Designing an antibody Fv against a bacterial DUF1801 protein

The target is a bacterial protein containing a DUF1801 domain, and the sequence here may cover only part of it.

Target sequence: MTVHPGDLSVEAYLAAVPEQRRPALERLRELVHQHLPDHVEDMTYKMPSYSANGQVEVAFASQKQYISVYFLLPSVMQQHHDRLQGHNYGKCCLRFSHPDRIDWPLLADLLVTTRSAEDRSCS

Starting Fv: VH: QVQLVQSGGEVKKPGASVKVSCKASGYSSNINFFSWVRQAPGQGLEWMGWIIDLFELEKYAQKVQGRVSMTIDTHTSTANMELRSLRSDDTAVYYCAKLSGGGNNNLSTLTMAVWGQGTTVTVSS VL: DVVMTQSPLSLPVTLGQPASISCRSSQSLLDSKGNTVLSWFQQRPGQSPRRLIYKASNRDSGVPDRFSGSGSGTDFTLKISRVEAEDVGVYYCMQNLSDSWTFGGGTKVEIK

Here is the predicted structure of the unmutated complex.
Amino acid sequence: MTVHPGDLSVEAYLAAVPEQRRPALERLRELVHQHLPDHVEDMTYKMPSYSANGQVEVAFASQKQYISVYFLLPSVMQQHHDRLQGHNYGKCCLRFSHPDRIDWPLLADLLVTTRSAEDRSCS
Amino acid sequence: QVQLVQSGGEVKKPGASVKVSCKASGYSSNINFFSWVRQAPGQGLEWMGWIIDLFELEKYAQKVQGRVSMTIDTHTSTANMELRSLRSDDTAVYYCAKLSGGGNNNLSTLTMAVWGQGTTVTVSS
Amino acid sequence: DVVMTQSPLSLPVTLGQPASISCRSSQSLLDSKGNTVLSWFQQRPGQSPRRLIYKASNRDSGVPDRFSGSGSGTDFTLKISRVEAEDVGVYYCMQNLSDSWTFGGGTKVEIK
């Protein structure tokens, strides 16, 4: 099967990321499916994106300098503030400079918090 | 609801740079997804690039790759486009646009829903 | 890059009559989720462009119902059921299926 340049899918995205990052991003995709089985997966923001009720709540990407994971419900990151210490984080994102630095237990907990969240809007 | 107001027109010499700004009002989203489009006199629309600030993503059209930079200042809700090493064929009206798919969330179909008024850039020797 | 070809280049129309504008892409615009990633824009003389249609057939808010879009795969059509004086301008199709977006060359609608 020939992949057209215009066929943007999560599979095509993962095939195009740097080889050294691909296993980690595939594992991240699996982790998101495990914890958010009812979220819709697509490429809404030009990266693997996961929606509930038409709103993207999680996304991740291979960026130039790091792997980024986005938690777009602001209460999710806030509930885990003490565990963010020592990580590179922003208001709605966690950044990992290398696959070996990924904090898989933290990501799993953030996904569990996303699944159970009562507030479904990012303010 | 959302309005985009662009900076004023400019006259530049070849080799100079230009920076066009685009201020959004009525904006309430944490996600800023903007595109820039230009139109040379008597010509069609030419896409220049897009930028998503929160996700630190941008893509530039091949024709301007290496000469263009796009940024968003979230404090002022202002998108900026800089085009360097200007040539006479960069003379155009430059538009900013904010992307939407017609609802709260949209799949890969986000496109330019709200447009600025345009900024005329004239490059003459 | 995906090439977008519009026809006709110029379309003189009589007020109150229908108009039809064609757009063809060099590749399918169907994404992996079944969406057709094609938009139509209108540019009236001296004005900024305005989005009319997204996803090939969905009218944007505030767009009159005399505008309709159709098509799939590589062949797309914008129809105006009854042309009004305010419909004068240039119409562009655009694909954003790929990361590099492309416009068609435009179709100028004029009242004859």

The site combines a target loop carrying Y45, K46 and M47 with strand residues such as Q63, Y66 and Y70. At the outset, CDR-H2 lies across both, with CDR-H1 and CDR-H3 also reaching the loop. Binder residues are marked VH or VL and numbered sequentially along each chain, not by an antibody numbering scheme.

All structures and binding outcomes here are computed, and none has been measured. Each candidate is made from the reference, the best design so far, and compared with it.

1. Does N to Y at VH position 32 leave the binder with less affinity? No, it is predicted to hold more, and this candidate becomes the reference. Neither side chain at this CDR-H1 position touches the target consistently. Elsewhere, VL Q27 gains a hydrogen bond to target H4, and VL L97 packs against target D7, so the benefit may be indirect.

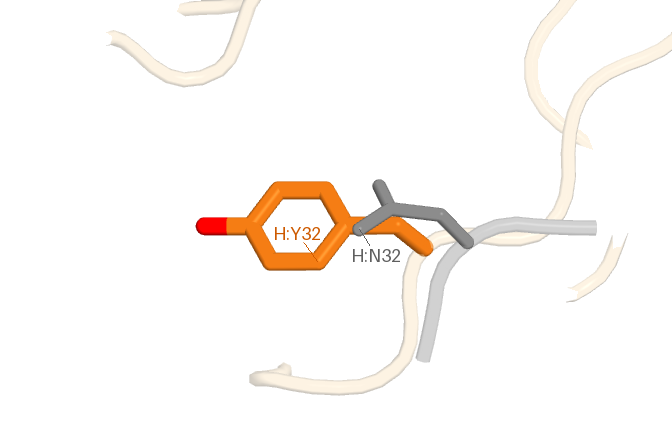
N to Y at VH 32, with no target residue near enough to draw; close-ups show old side chains in gray, new ones in orange and target residues in blue. The close-ups each come from a single predicted structure, whose polar contacts are dashed; the text counts only contacts that most of the models share.

2. Which binds more strongly, the reference or the candidate with L to I at VL position 97? The candidate appears stronger in the prediction, and the edit stays. In CDR-L3, leucine lies against target G6 and D7, with a backbone hydrogen bond to G6. Isoleucine instead meets target T2 and H4, with a backbone hydrogen bond to H4. The pose shifts: VH N30 reaches target C92, VH L54 bonds through its backbone to target Y70, and VH E56 meets target Q63, while VH L107 and L110 give up contacts with the target loop. Branching nearer the backbone may favor this new seating.

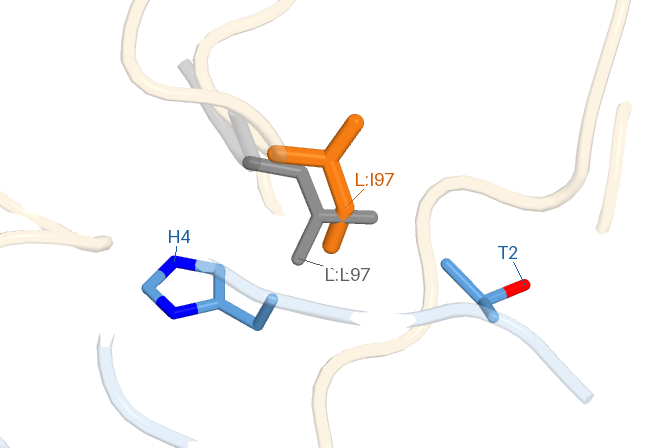
L to I at VL 97 beside target T2 and H4, with the old binder laid onto the new pose.

3. Do F to V at VH position 55 and D to W at VL position 99 make a better or a worse binder? A far worse one, by prediction, so both are dropped. In the reference, VH F55 nestles among target Y45, M47, Y70 and L72, while VL D99 rests on target P5 and forms a salt bridge with target K46. The candidate has no reliable pose. Shrinking the hydrophobic side chain or removing the charge could each be responsible.

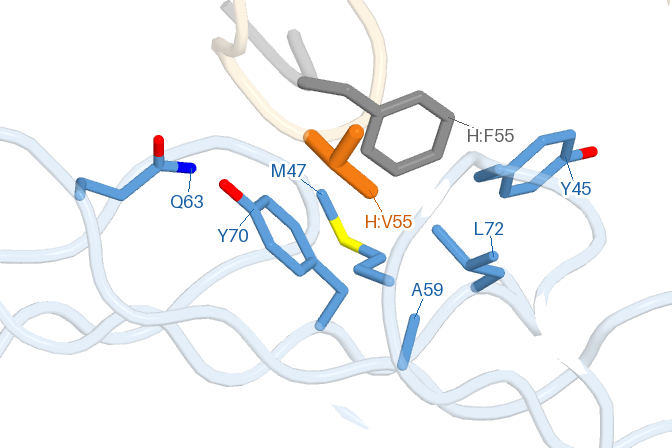
F to V at VH 55, with target Y45, M47, Q63, Y70 and L72.

4. Is the effect of L to S at VH position 57 positive, negative or null? Strongly negative in the model, and the reference stands. This CDR-H2 leucine lies against target K46, whereas serine finds no lasting partner. The pose moves, gaining CDR-H3 contacts but losing those of VH L54 with target Y70, VH E56 with target Q63 and VL I97 with target H4. Serine is probably too small and polar to cover the lysine's hydrocarbon stem.

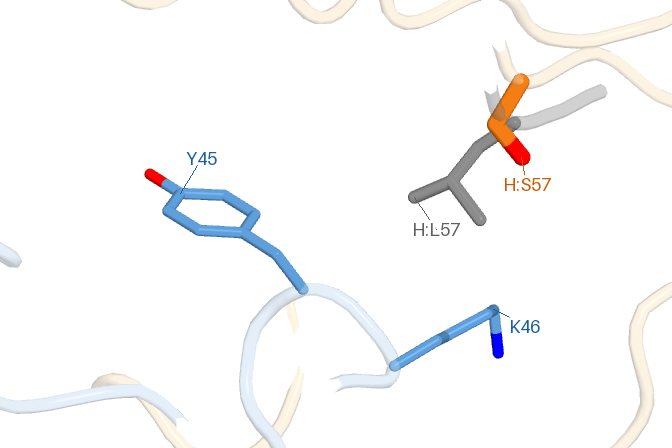
L to S at VH 57, beside target Y45 and K46.

5. What is the likely effect of L to N at VH position 57? A large predicted loss in binding, so leucine stays. No dependable pose emerges to replace the one with leucine against target K46. Asparagine is close to leucine in size but polar, which suggests that hydrophobic character matters here as well as bulk.

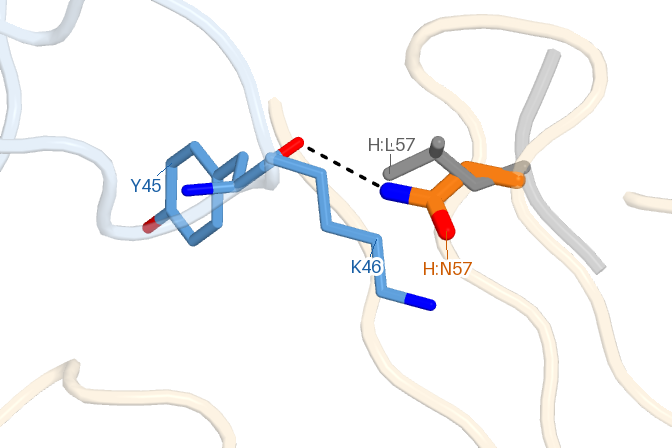
L to N at VH 57, with target Y45 and K46.

6. Do S to N at VH position 108 and L to F at VL position 30 reduce affinity? No, the computed affinity is about the same, and neither is kept. In CDR-H3, serine rests on target H4, while asparagine only grazes target G6 and K46. In CDR-L1, leucine brushes target T2 and phenylalanine makes no steady contact. Both positions seem peripheral.

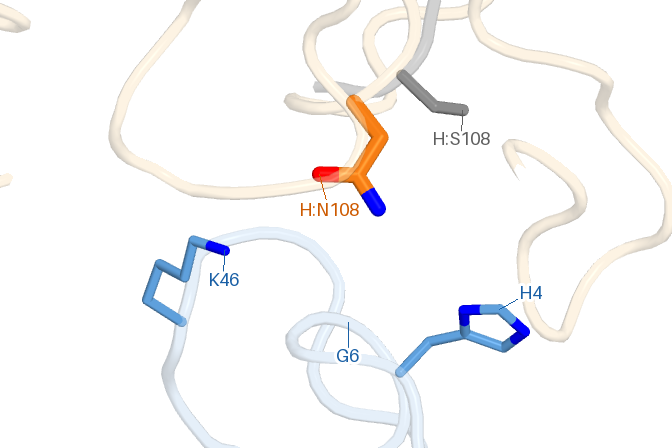
S to N at VH 108, near target H4, G6 and K46.

7. How does a candidate with F to L at VH position 55 and L to W at VH position 57 rank? The reference is expected to bind far more strongly and is retained. The original residues cover target Y45, K46, M47, Y70 and L72, and their replacements yield no trustworthy pose. Both are hydrophobic, so shape probably matters too, though we cannot divide the blame.

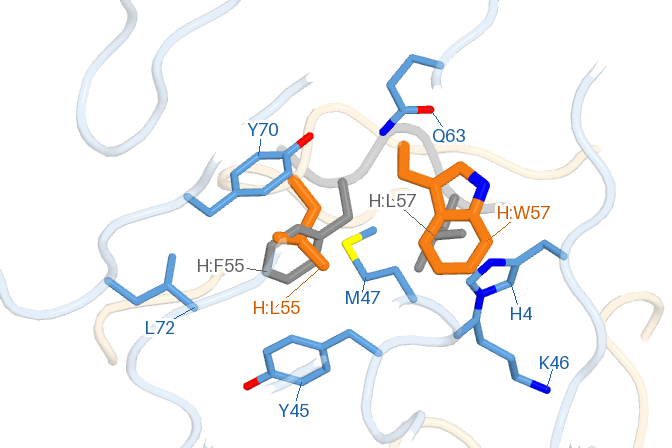
F to L at VH 55 and L to W at VH 57, with target Y45, K46, M47, Y70 and L72.

8. Would G to Y at VH position 103 make this a better or a worse binder? Neither; it is predicted to stay comparable, and we keep glycine. The CDR-H3 glycine makes a backbone hydrogen bond to target Q55, while tyrosine has no persistent contact. That bond appears dispensable.

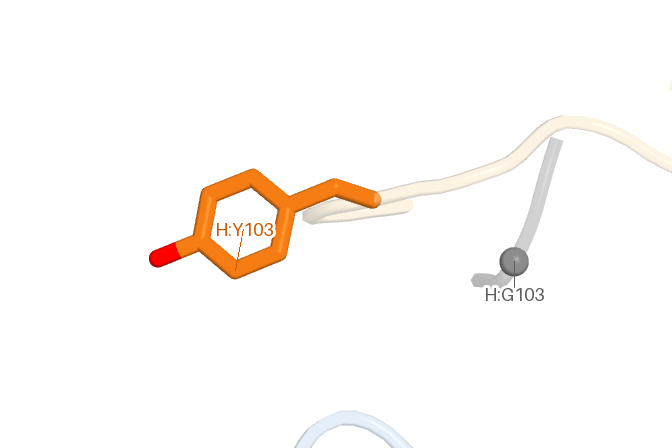
G to Y at VH 103, with the old binder laid onto the new pose and no target residue close enough to draw.

9. Are N to W at VH position 105 and D to I at VL position 99 together positive, negative or null? Sharply negative, as modelled, and both are discarded. In the reference, VH N105 has a backbone hydrogen bond to target Y45, and VL D99 pairs with target K46. The candidate gives no credible pose. The salt bridge is again a suspect, but a bulky tryptophan in CDR-H3 could also disrupt the fit.

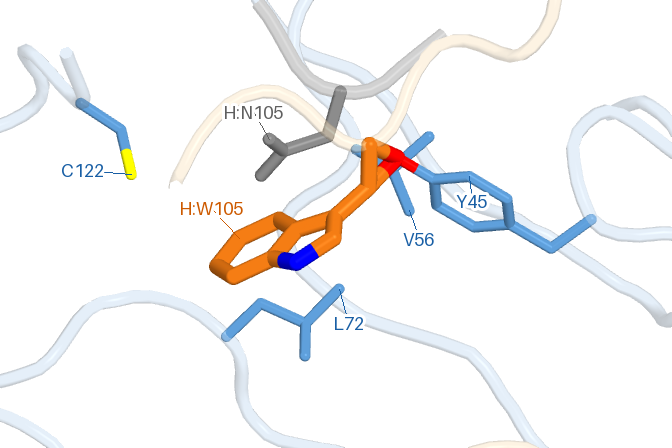
N to W at VH 105, with target Y45, V56, L72 and C122.

10. What should we expect from N to T at VL position 96? A predicted gain in binding, giving a new reference. Asparagine only skims target H4, and threonine has no regular contact. The contacts do not explain the gain, though threonine might help shape CDR-L3.

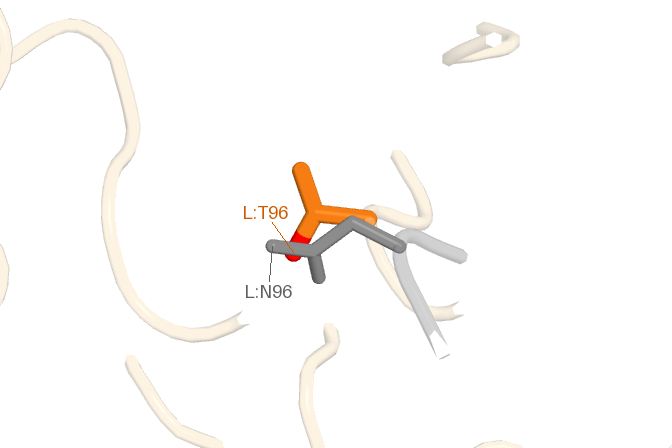
N to T at VL 96, with no target residue within drawing range.

11. Does the candidate with F to Q at VH position 55 retain less affinity? Yes, far less is predicted, and phenylalanine stays. Its ring sits among target Y45, M47, Y70 and L72, with a backbone hydrogen bond to target Q63. With glutamine, the model cannot place the binder confidently. This edit comes alone, so the position itself matters. A large, flat, nonpolar ring plausibly suits this patch best, consistent with the candidates carrying valine and leucine.

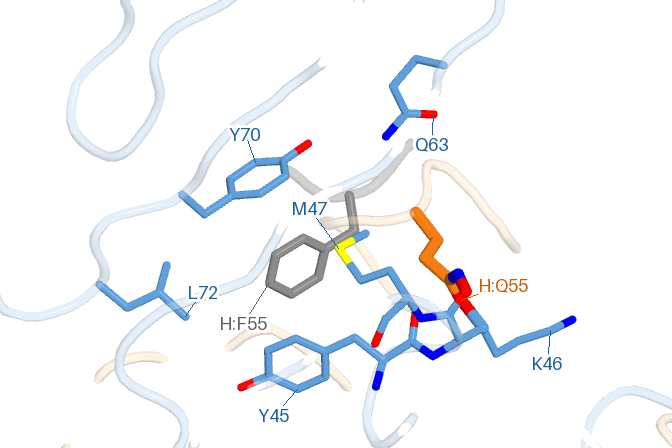
F to Q at VH 55, among target Y45, K46, M47, Q63, Y70 and L72.

12. Which binds more strongly, the reference or the candidate with N to W at VH position 106? They look equivalent in the prediction, so the reference stands. The CDR-H3 asparagine just reaches target T44, whereas tryptophan spreads over target D42, M43 and T44. The added contact brings no clear benefit, perhaps because this stretch is largely polar.

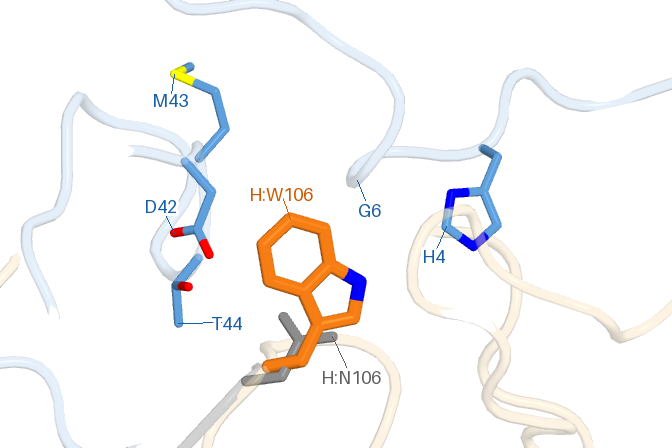
N to W at VH 106, near target D42, M43 and T44.

13. Do S to D at VH position 100 and S to A at VL position 100 yield a better or a worse binder? A better one, by computation, and both are carried forward. Neither position, in CDR-H3 or CDR-L3, holds a target contact before or after, but VH N106 now packs against target T44. The loops may settle differently, and neither edit can take sole credit.

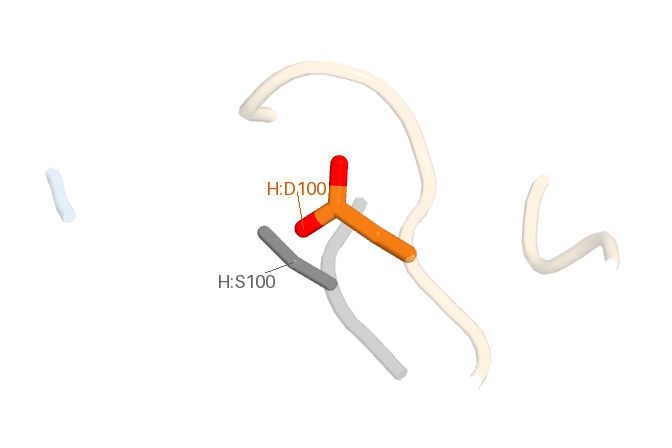
S to D at VH 100, with no target residue near enough to show.

14. Is the effect of L to M at VH position 107 positive, negative or null? The predicted effect is about null, and leucine remains. It lies against target K46, and the more flexible methionine reaches target Y45 as well. Meanwhile VH G103 and N105 lose their backbone hydrogen bonds, and VH N106 leaves target T44. Gains and losses in CDR-H3 may cancel.

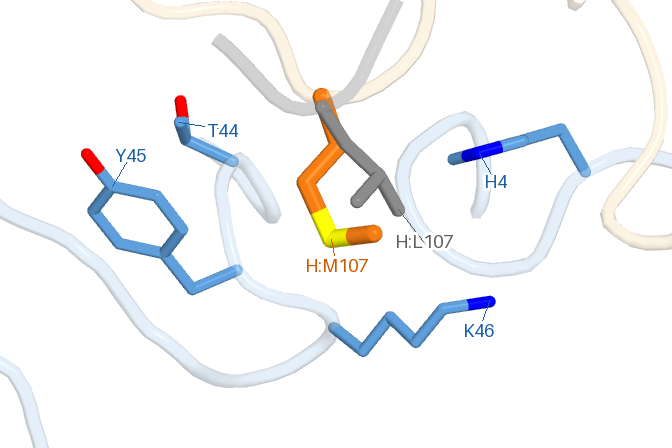
L to M at VH 107, near target T44, Y45 and K46.

15. What is the likely effect of N to S at VH position 104? No real change in modelled binding, so the edit is not kept. Asparagine lightly touches target G54 and Q55, and the shorter serine makes no stable contact. This CDR-H3 side chain seems to contribute little.

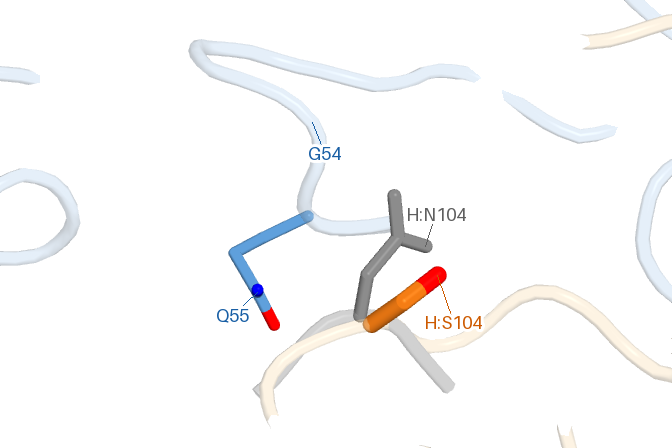
N to S at VH 104, beside target G54 and Q55.

The best design overall is candidate 13, which has a confidently modelled interface and is predicted to bind far better than the start. In VH it carries N to Y at 32 and S to D at 100. In VL it carries N to T at 96, L to I at 97 and S to A at 100.

Final Fv: VH: QVQLVQSGGEVKKPGASVKVSCKASGYSSNIYFFSWVRQAPGQGLEWMGWIIDLFELEKYAQKVQGRVSMTIDTHTSTANMELRSLRSDDTAVYYCAKLDGGGNNNLSTLTMAVWGQGTTVTVSS VL: DVVMTQSPLSLPVTLGQPASISCRSSQSLLDSKGNTVLSWFQQRPGQSPRRLIYKASNRDSGVPDRFSGSGSGTDFTLKISRVEAEDVGVYYCMQTISDAWTFGGGTKVEIK

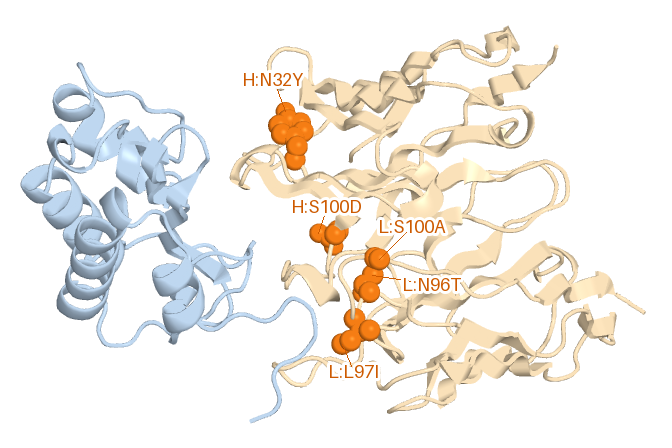
The whole final complex, with the target in pale blue, the binder in pale orange and side chains that differ from the start as orange spheres.

So what does this target want? The predictions favor a hydrophobic core in CDR-H2: phenylalanine at VH 55 among target Y45, M47, Y70 and L72, and leucine at VH 57 against target Y45 and K46. They also support keeping aspartate at VL 99 opposite target K46, although it is never edited alone. Around this core, VH E56 hydrogen-bonds to target Y66 and VL K33 pairs with target D42, both untested.

The predicted gains come from modest adjustments in CDR-H1, CDR-H3 and CDR-L3, mostly at positions without steady target contact. Larger side chains at VH 103 and 106 are tolerated but unrewarded. Above all, the predictions argue against polar replacements at VH 55 or 57, and for caution with any change of shape there.